Biochemist: The binder covers a patch of loops and neighboring strands on an invasion associated locus B family protein from Paracoccaceae.

The target sequence is: MRALALFLLAAPAWAETPQQTTATYDNWTVVCQGPACEAVTRLNVKGQDGQLRPLLSMSFASGQSLRLQLPLGVDLTAAPEVRTDPPTALRWKTCVAAGCLAEAVLEPATVKQMTAKLEEVVVRFVALGPEAGKTIEVPVSLKGFGDAVKSLK

The starting binder, a 92-residue miniprotein, is: SEELNNQILKAAKQQLEYLKENDLDPEYMLYVLIAIYENMKKIADDDDEEALDFMKEIKAFAAKKFAEYEKEGKEEIVKAAKAKFKELGLEL

The predicted pose of the binder on its target:
């Protein structure tokens, strides 16, 4: 009776929550919550207090949606870019606890370029504060991106 | 454009709300506050009363944090942040 009651309390709560699954392809991880999957890569930097802080996150979802998460304190009047050929400008959407989010829908040719041709892309954004007005360029590895995108299908 | 400025204002308000709800290290807190203010200053020059009112809210919150940090002996970072705000046209 006690073991059955313990399992019943745990099972209903957990059984109704969508499970998160992950699969890693070199620098890219596919994260799924139920049927909704995205390929994600994350970069961190070390702060003065020795703690890691997110520098950026880049994600790609079905429907060819590219998303950047950049730090708080960026210049929101300057659109961030992912340096594909031609460059992909993103549009700021919102800021949340983890950072400021920008999005673009990629052309099919741009997705092919990222999956088949490029080994990395440079993310450009404008920082404020000590780096006031300075363009920041961050190389992001595309190693594993092609395999990650294939798994989204 | 007006839609872009509305998105920037919304994002800046969300950043300030995050700072009010979370105890960040003092240097990072003041860095983000300065950045929020600078973003607002870039968009507030065309009768945007909401952005101008929000800049007053940023000023009030910054003054509160300066008082708190000075009480904690963090006078050097407060002095540096005040200098950055002064460069942006805000005397605290």
């Amino acid at each position: 009776m006690r073991a059955l009651a313990l399992f019943l309390l745990a099972a209903p709560a957990w059984a109704e929550t969508p499970q998160q699954t992950t699969a890693t392809y070199d620098n890219w991880t596919v994260v799924c919550q139920g049927p909704a999957c995205e390929a994600v890569t994350r970069l961190n930097v070390k702060g003065q207090d020795g703690q890691l802080r997110p520098l950026l996150s880049m994600s790609f979802a079905s429907g060819q949606s590219l998303r950047l998460q950049l730090p708080l304190g960026v210049d929101l009047t300057a659109a961030p870019e992912v340096r594909t050929d031609p460059p992909t400008a993103l549009r700021w959407k919102t800021c949340v606890a983890a950072g400021c989010l920008a999005e673009a829908v990629l052309e099919p040719a741009t997705v092919k370029q990222m999956t088949a041709k490029l080994e990395e892309v440079v993310v450009r954004f404008v920082a404020l504060g000590p780096e006031a007005g300075k363009t920041i360029e961050v190389p992001v590895s595309l190693k594993g991106f092609g395999d990650a995108v294939k798994s989204l299908k | 454009s007006e839609e872009l400025n509305n998105q920037i204002l919304k994002a800046a308000k969300q950043q300030l709300e995050y700072l009010k709800e979370n105890d960040l290290d003092p240097e990072y807190m003041l860095y983000v506050l300065i950045a929020i203010y600078e973003n607002m200053k870039k968009i507030a020059d065309d009768d945007d009363e909401e952005a101008l009112d929000f800049m007053k809210e940023i000023k009030a919150f910054a003054a509160k944090k300066f008082a708190e940090y000075e009480k904690e002996g963090k006078e050097e970072i407060v002095k540096a942040a005040k200098a950055k705000f002064k460069e942006l046209g805000l005397e605290l």

Structural biologist: It meets that surface with its first two helices. Every structure and outcome here comes from computation, not measurement. Each candidate carries substitutions in the binder and is compared with the parent, the best design so far.

Biochemist: Which way should Q15L/Y31F shift affinity?

Structural biologist: Downward; affinity likely drops, and the binder has no reliable modelled placement. In the parent, Q15 on helix 1 hydrogen-bonds to the target's G73 backbone, and Y31 on helix 2 to the backbone of target G73 and L128. Leucine and phenylalanine cannot make those side-chain bonds, though either substitution could be responsible.

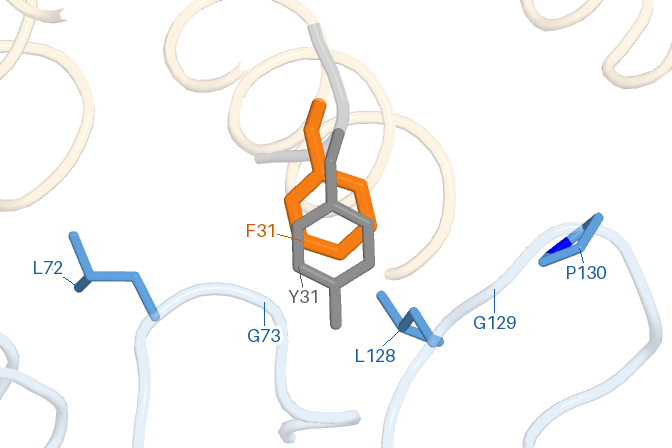
Y31F near target L72, G73 and L128 to P130, with the old side chain gray, the new one orange and target residues blue. The close-ups each come from a single predicted structure, whose polar contacts are dashed; the description keeps to bonds found in a majority of the models.

Biochemist: Might A35K/E38I be expected to bind more poorly?

Structural biologist: Yes, poorer binding is expected, with no convincing arrangement of the complex. On helix 2, A35 fits against target G73 and L128, and E38 also rests on L128. Lysine may be too long for alanine's space, while isoleucine puts a branched, nonpolar group beside the target loop.

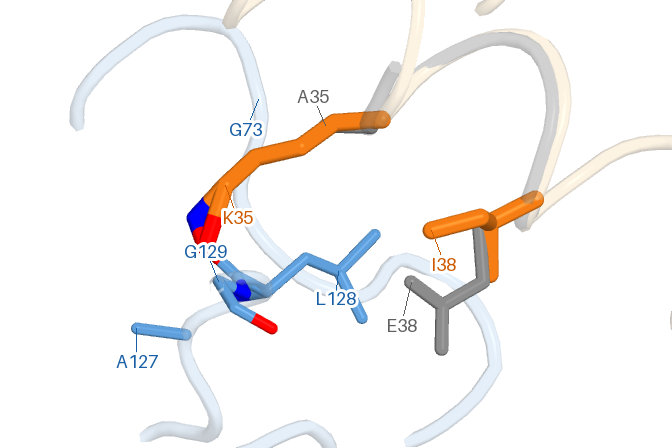
A35K/E38I beside target G73, A127, L128 and G129.

Biochemist: Could A11T/Q15Y give a tighter hold?

Structural biologist: No, a looser hold is predicted, and the binder's position becomes uncertain. Both parent residues lie against target C95, with Q15 also fitting against target L72 and C100. A rigid tyrosine ring may not suit that niche, although threonine's effect cannot be separated out.

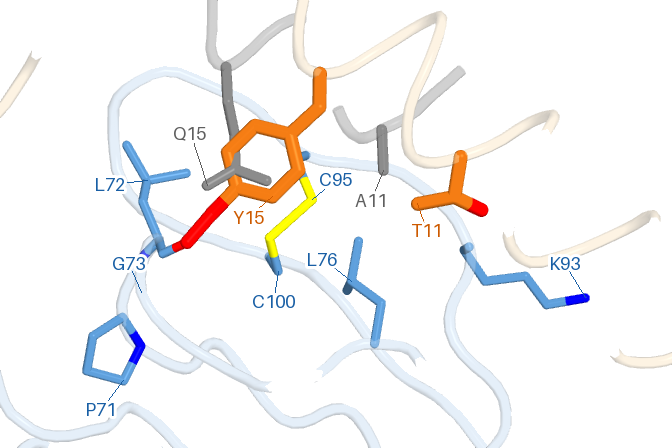
A11T/Q15Y among target L72, G73, L76, C95 and C100.

Biochemist: Where does I8F/A11Y send affinity?

Structural biologist: Probably down, and no trustworthy complex emerges. I8 rests on target L76 and T77, and A11, one turn along helix 1, on target C95. Two aromatic rings on this face may hold the helix away from the surface.

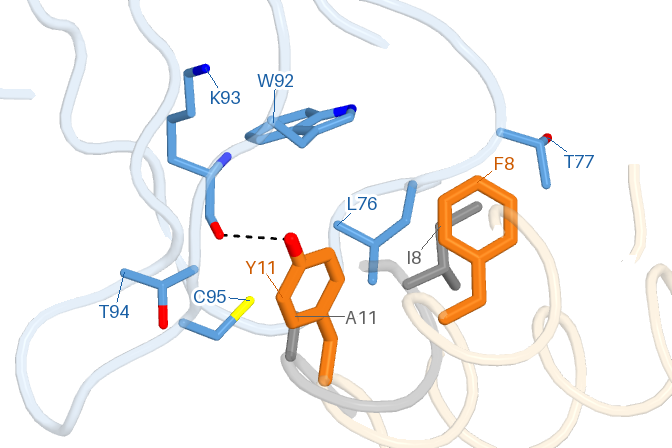
I8F/A11Y near target L76, T77 and W92 to C95.

Biochemist: Would you expect Q7R/E27F to weaken binding?

Structural biologist: No; predicted binding is similar, so the parent stays. Q7 only grazes target R91 and W92, and arginine brings a like charge near R91. E27 brushes target Q48, while phenylalanine finds no lasting partner. Both positions seem peripheral. Binder Y31 also loses its bond to target G73, which hints that this bond is dispensable.

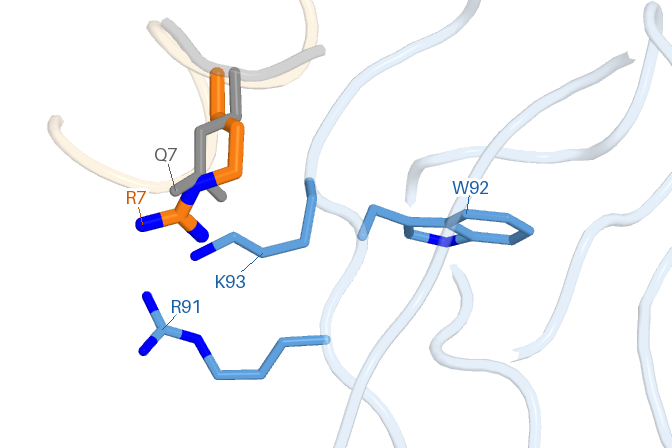
Q7R beside target R91, W92 and K93.

Biochemist: Might Q15M/K42E strengthen the grip?

Structural biologist: No, the expected grip is weaker, and the model cannot settle on a placement. Methionine is about glutamine's size but lacks its polar tip for the target's G73 backbone. K42, on helix 2, forms a salt bridge with target D75 and leans on T77, so glutamate would swap attraction for repulsion. Either could explain the result.

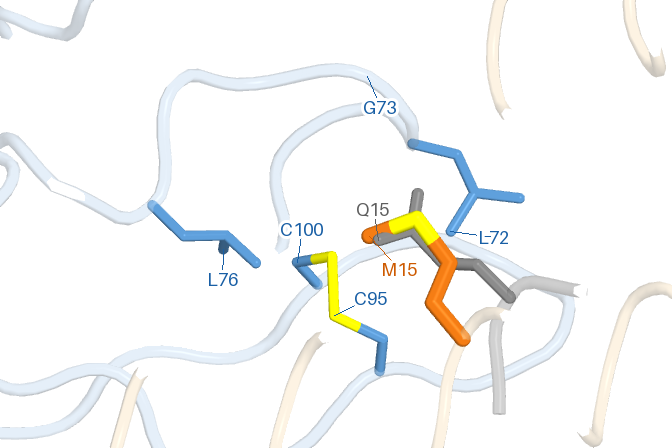
Q15M among target L72, G73, L76, C95 and C100.

Biochemist: Predict how Y31H/E38Q shifts affinity.

Structural biologist: Sharply upward, in the prediction, and this candidate becomes the parent. The smaller H31 gives up tyrosine's contact with target G73 but still hydrogen-bonds to the target's L128 backbone and lies against G129 and P130. Q38 keeps glutamate's packing on L128 and adds packing and a backbone hydrogen bond at G129. Binder I34 now meets P130 too. An amide can donate to a backbone carbonyl, as a charged glutamate cannot, so the pair plausibly fits this loop better. They share the credit.

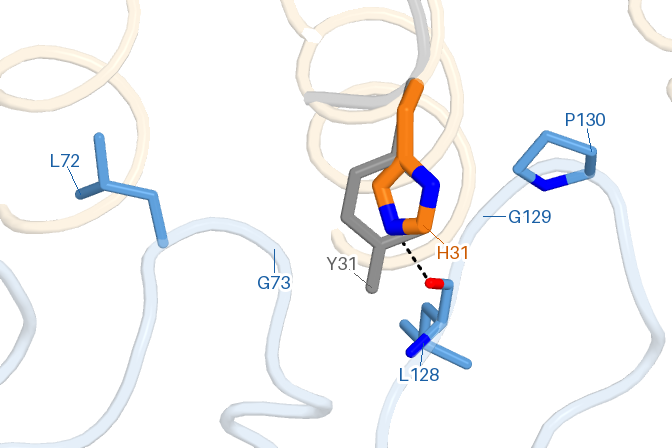
Y31H near target L72, G73 and L128 to P130.

Biochemist: Might N39K/I43T bind more poorly?

Structural biologist: Yes, much poorer binding is expected, with no dependable docking. N39, on helix 2, hydrogen-bonds to the backbone of target V74 and L76, a job suited to a short amide. Lysine is unlikely to reproduce that geometry. I43 hardly reaches target T77, so I suspect N39K, although the two are not tested apart.

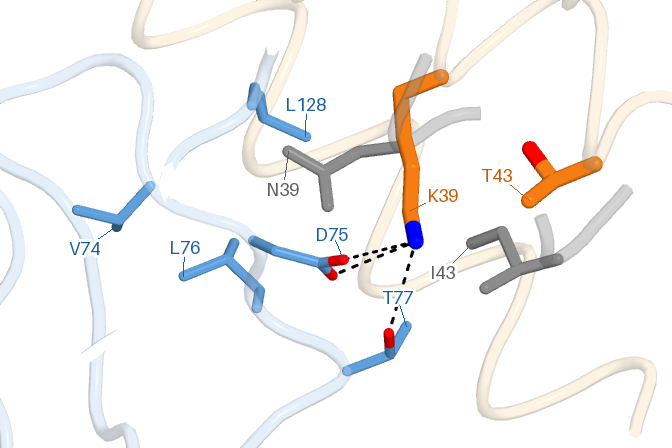
N39K/I43T near target V74 to T77 and L128.

Biochemist: Could D25L/V32G tighten the hold?

Structural biologist: No, the predicted hold is far looser, and the binding arrangement is unresolved. Leucine removes a like-charge pairing between D25, in a binder loop, and target D49, which sounds helpful. But glycine deletes the V32 side chain that rests on target L72, and may destabilize helix 2. Losing the aspartate could also carry its own cost.

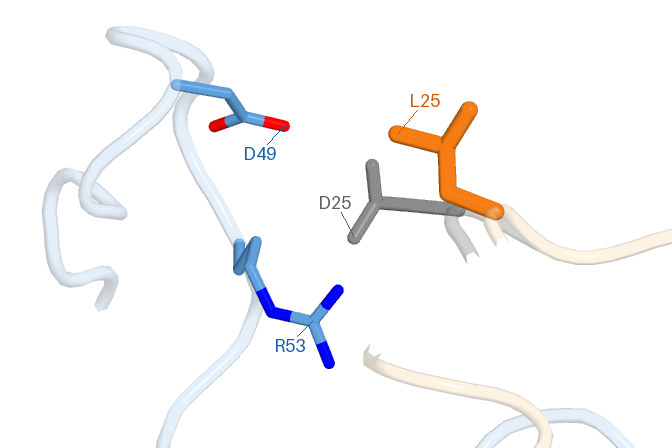
D25L near target D49 and R53.

Biochemist: In which direction does L4R/L24F move affinity?

Structural biologist: Upward; affinity likely rises, and both substitutions pass into the new parent. The contacts explain little. Neither leucine touches the target consistently. R4, early in helix 1, merely skims target T77, and F24, in the loop after that helix, has no stable target contact.

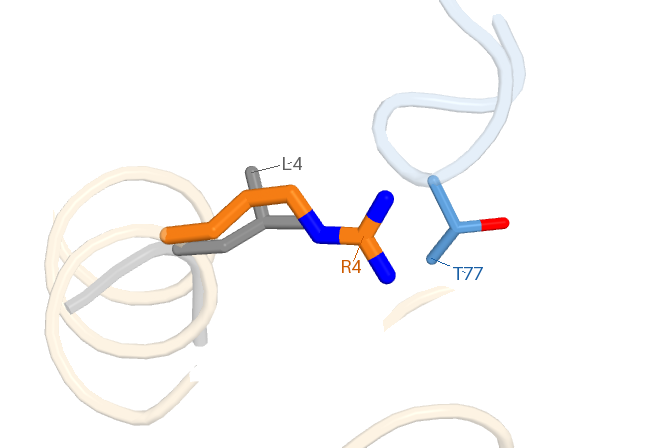
L4R beside target T77.

Biochemist: Should R4Y/I8V bind less well?

Structural biologist: Yes, weaker binding is predicted, despite some added contacts. Y4 lies on target T77 and hydrogen-bonds to the L76 backbone, and binder Y28 gains packing on target R53. However, the shorter V8 keeps only L76, where isoleucine also reaches T77. That lost reach, or the lost arginine, may outweigh the gains.

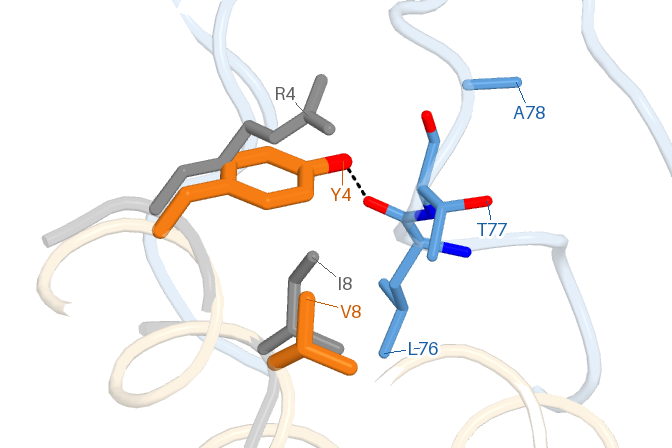
R4Y/I8V beside target L76, T77 and A78.

Biochemist: Could Q15E/Y18A hold the target more tightly?

Structural biologist: Yes, a tighter hold is predicted, making this the parent. E15 preserves glutamine's packing on target L72, C95 and C100 and a hydrogen bond to the G73 backbone. That suggests position 15 needs this shape with a polar tip, which leucine, tyrosine and methionine do not offer. One turn along, A18 keeps tyrosine's contact with target A97 but releases L72. Binder F24 now packs on L72, and binder A11 on target L76. Removing the ring may let these neighbors settle in, though neither substitution is isolated.

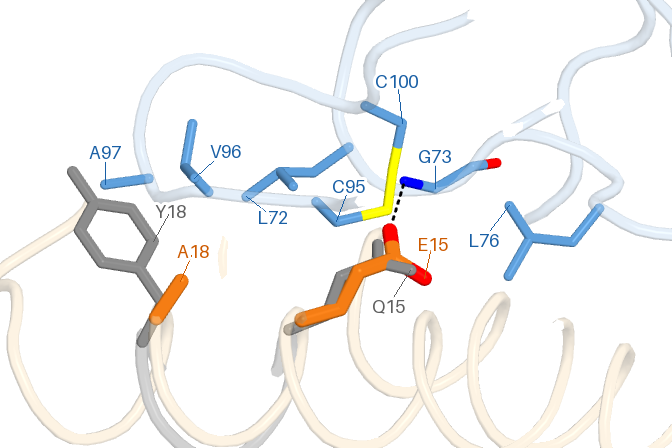
Q15E/Y18A among target L72, G73, L76, C95 to A97 and C100.

Biochemist: Which way does A11L/I34V push affinity?

Structural biologist: Neither way; affinity is likely about the same, and the parent stays. L11 extends alanine's contact with target L76 to W92, T94 and C95, so this position can accept some bulk. Meanwhile V34 loses isoleucine's packing on target G129 and P130, and binder H31 loses its bond to target L128. Gains on one helix may offset losses on the other.

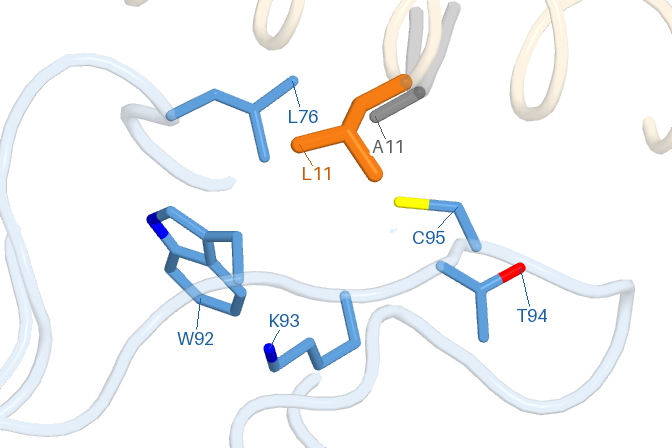
A11L near target L76 and W92 to C95.

Biochemist: Might Q14G/Y28F weaken binding?

Structural biologist: No; modelled binding is similar, and neither is kept. Glycine gives up Q14's hydrogen bonds to target T94 and the C95 backbone. But F28 packs on target L72, which tyrosine only brushes, and binder Q7, A11 and A18 gain contacts with target W92, T94 and V96, respectively. Binder H31 and I34 slip off target P130. The interface seems to trade one set of contacts for another.

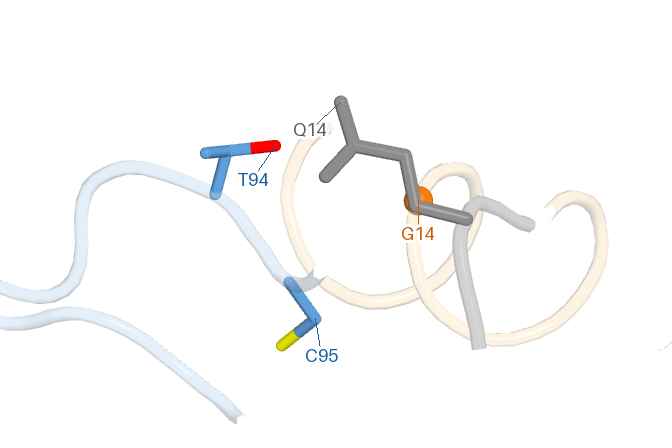
Q14G beside target T94 and C95.

Biochemist: Could Y28N/I43A improve the grip?

Structural biologist: No, the predicted grip stays similar, as does the parent. These helix 2 residues only skim target L72 and T77, respectively, and their smaller replacements make no regular contact. Binder H31 and Q38 lose packing on target G129 without apparent cost. Tolerance of I43A also supports suspecting N39K in the earlier pair.

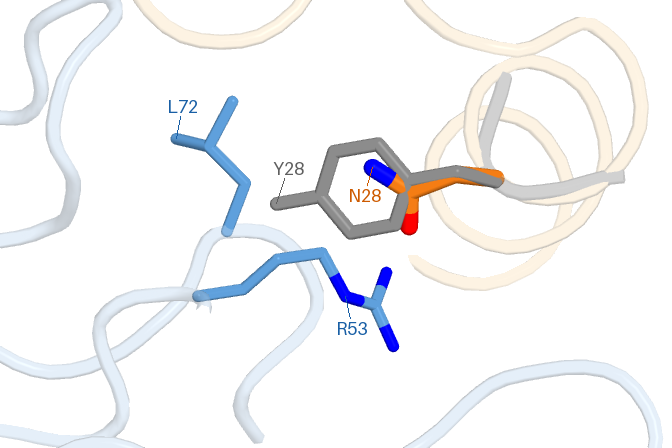
Y28N near target R53 and L72.

Biochemist: What should Q7L/Q38A do to affinity?

Structural biologist: It likely drops. L7 just grazes target W92, where glutamine has no consistent contact. A38 scarcely reaches target L128 and loses glutamine's packing and backbone bond at G129. Binder H31 also loses its bond to L128, and I34 its contact with target P130. Since position 7 seems peripheral, I infer that Q38 helps secure this loop.

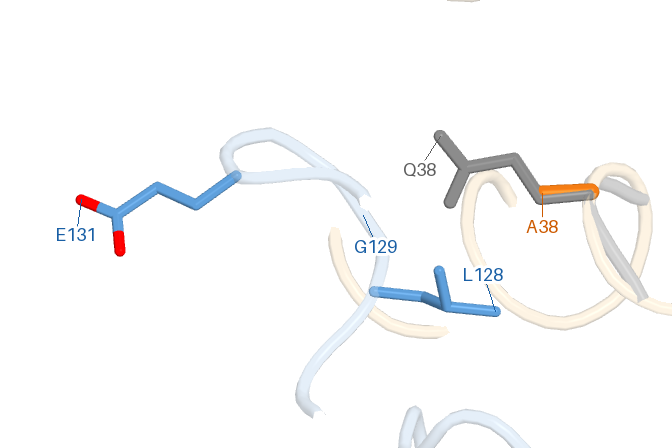
Q38A near target L128, G129 and E131.

Biochemist: Which design comes out best overall?

Structural biologist: The one carrying L4R/Q15E/Y18A/L24F/Y31H/E38Q. It is predicted to bind far better than the start, with a confidently modelled interface. In that model, binder R4 hydrogen-bonds to the target's T77 backbone, D25 forms a salt bridge with target R53, and K84 on helix 4 reaches target P130.

Its sequence is: SEERNNQILKAAKQELEALKENDFDPEYMLHVLIAIYQNMKKIADDDDEEALDFMKEIKAFAAKKFAEYEKEGKEEIVKAAKAKFKELGLEL

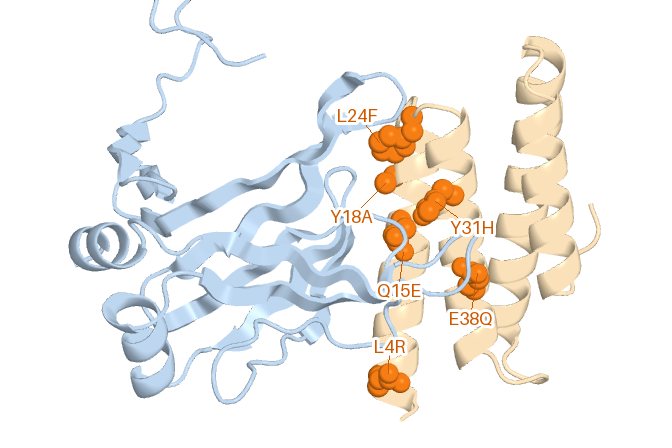
The whole final complex, with the target pale blue, the binder pale orange and side chains that differ from the start as orange spheres.

Biochemist: So what does this target want from a binder?

Structural biologist: The predictions favor polar side chains that meet exposed loop backbone: binder E15 at target G73, N39 at V74 and L76, H31 at L128, and Q38 at G129. Around them, they favor close nonpolar packing, with binder I8 on target L76 and T77, F24 and V32 on L72, I34 on P130, and small alanines at 18 and 35. A positive residue at binder position 42 complements target D75. Binder positions 7, 27, 28 and 43 appear more forgiving.

Because the substitutions come in pairs, individual preferences remain inferences. With that caution, the predictions argue against hydrophobic or aromatic replacements at 15, aromatic rings at 8 and 11 together, lysine at 35 or 39, glycine at 32, a negative charge at 42, and losing the amide at 38.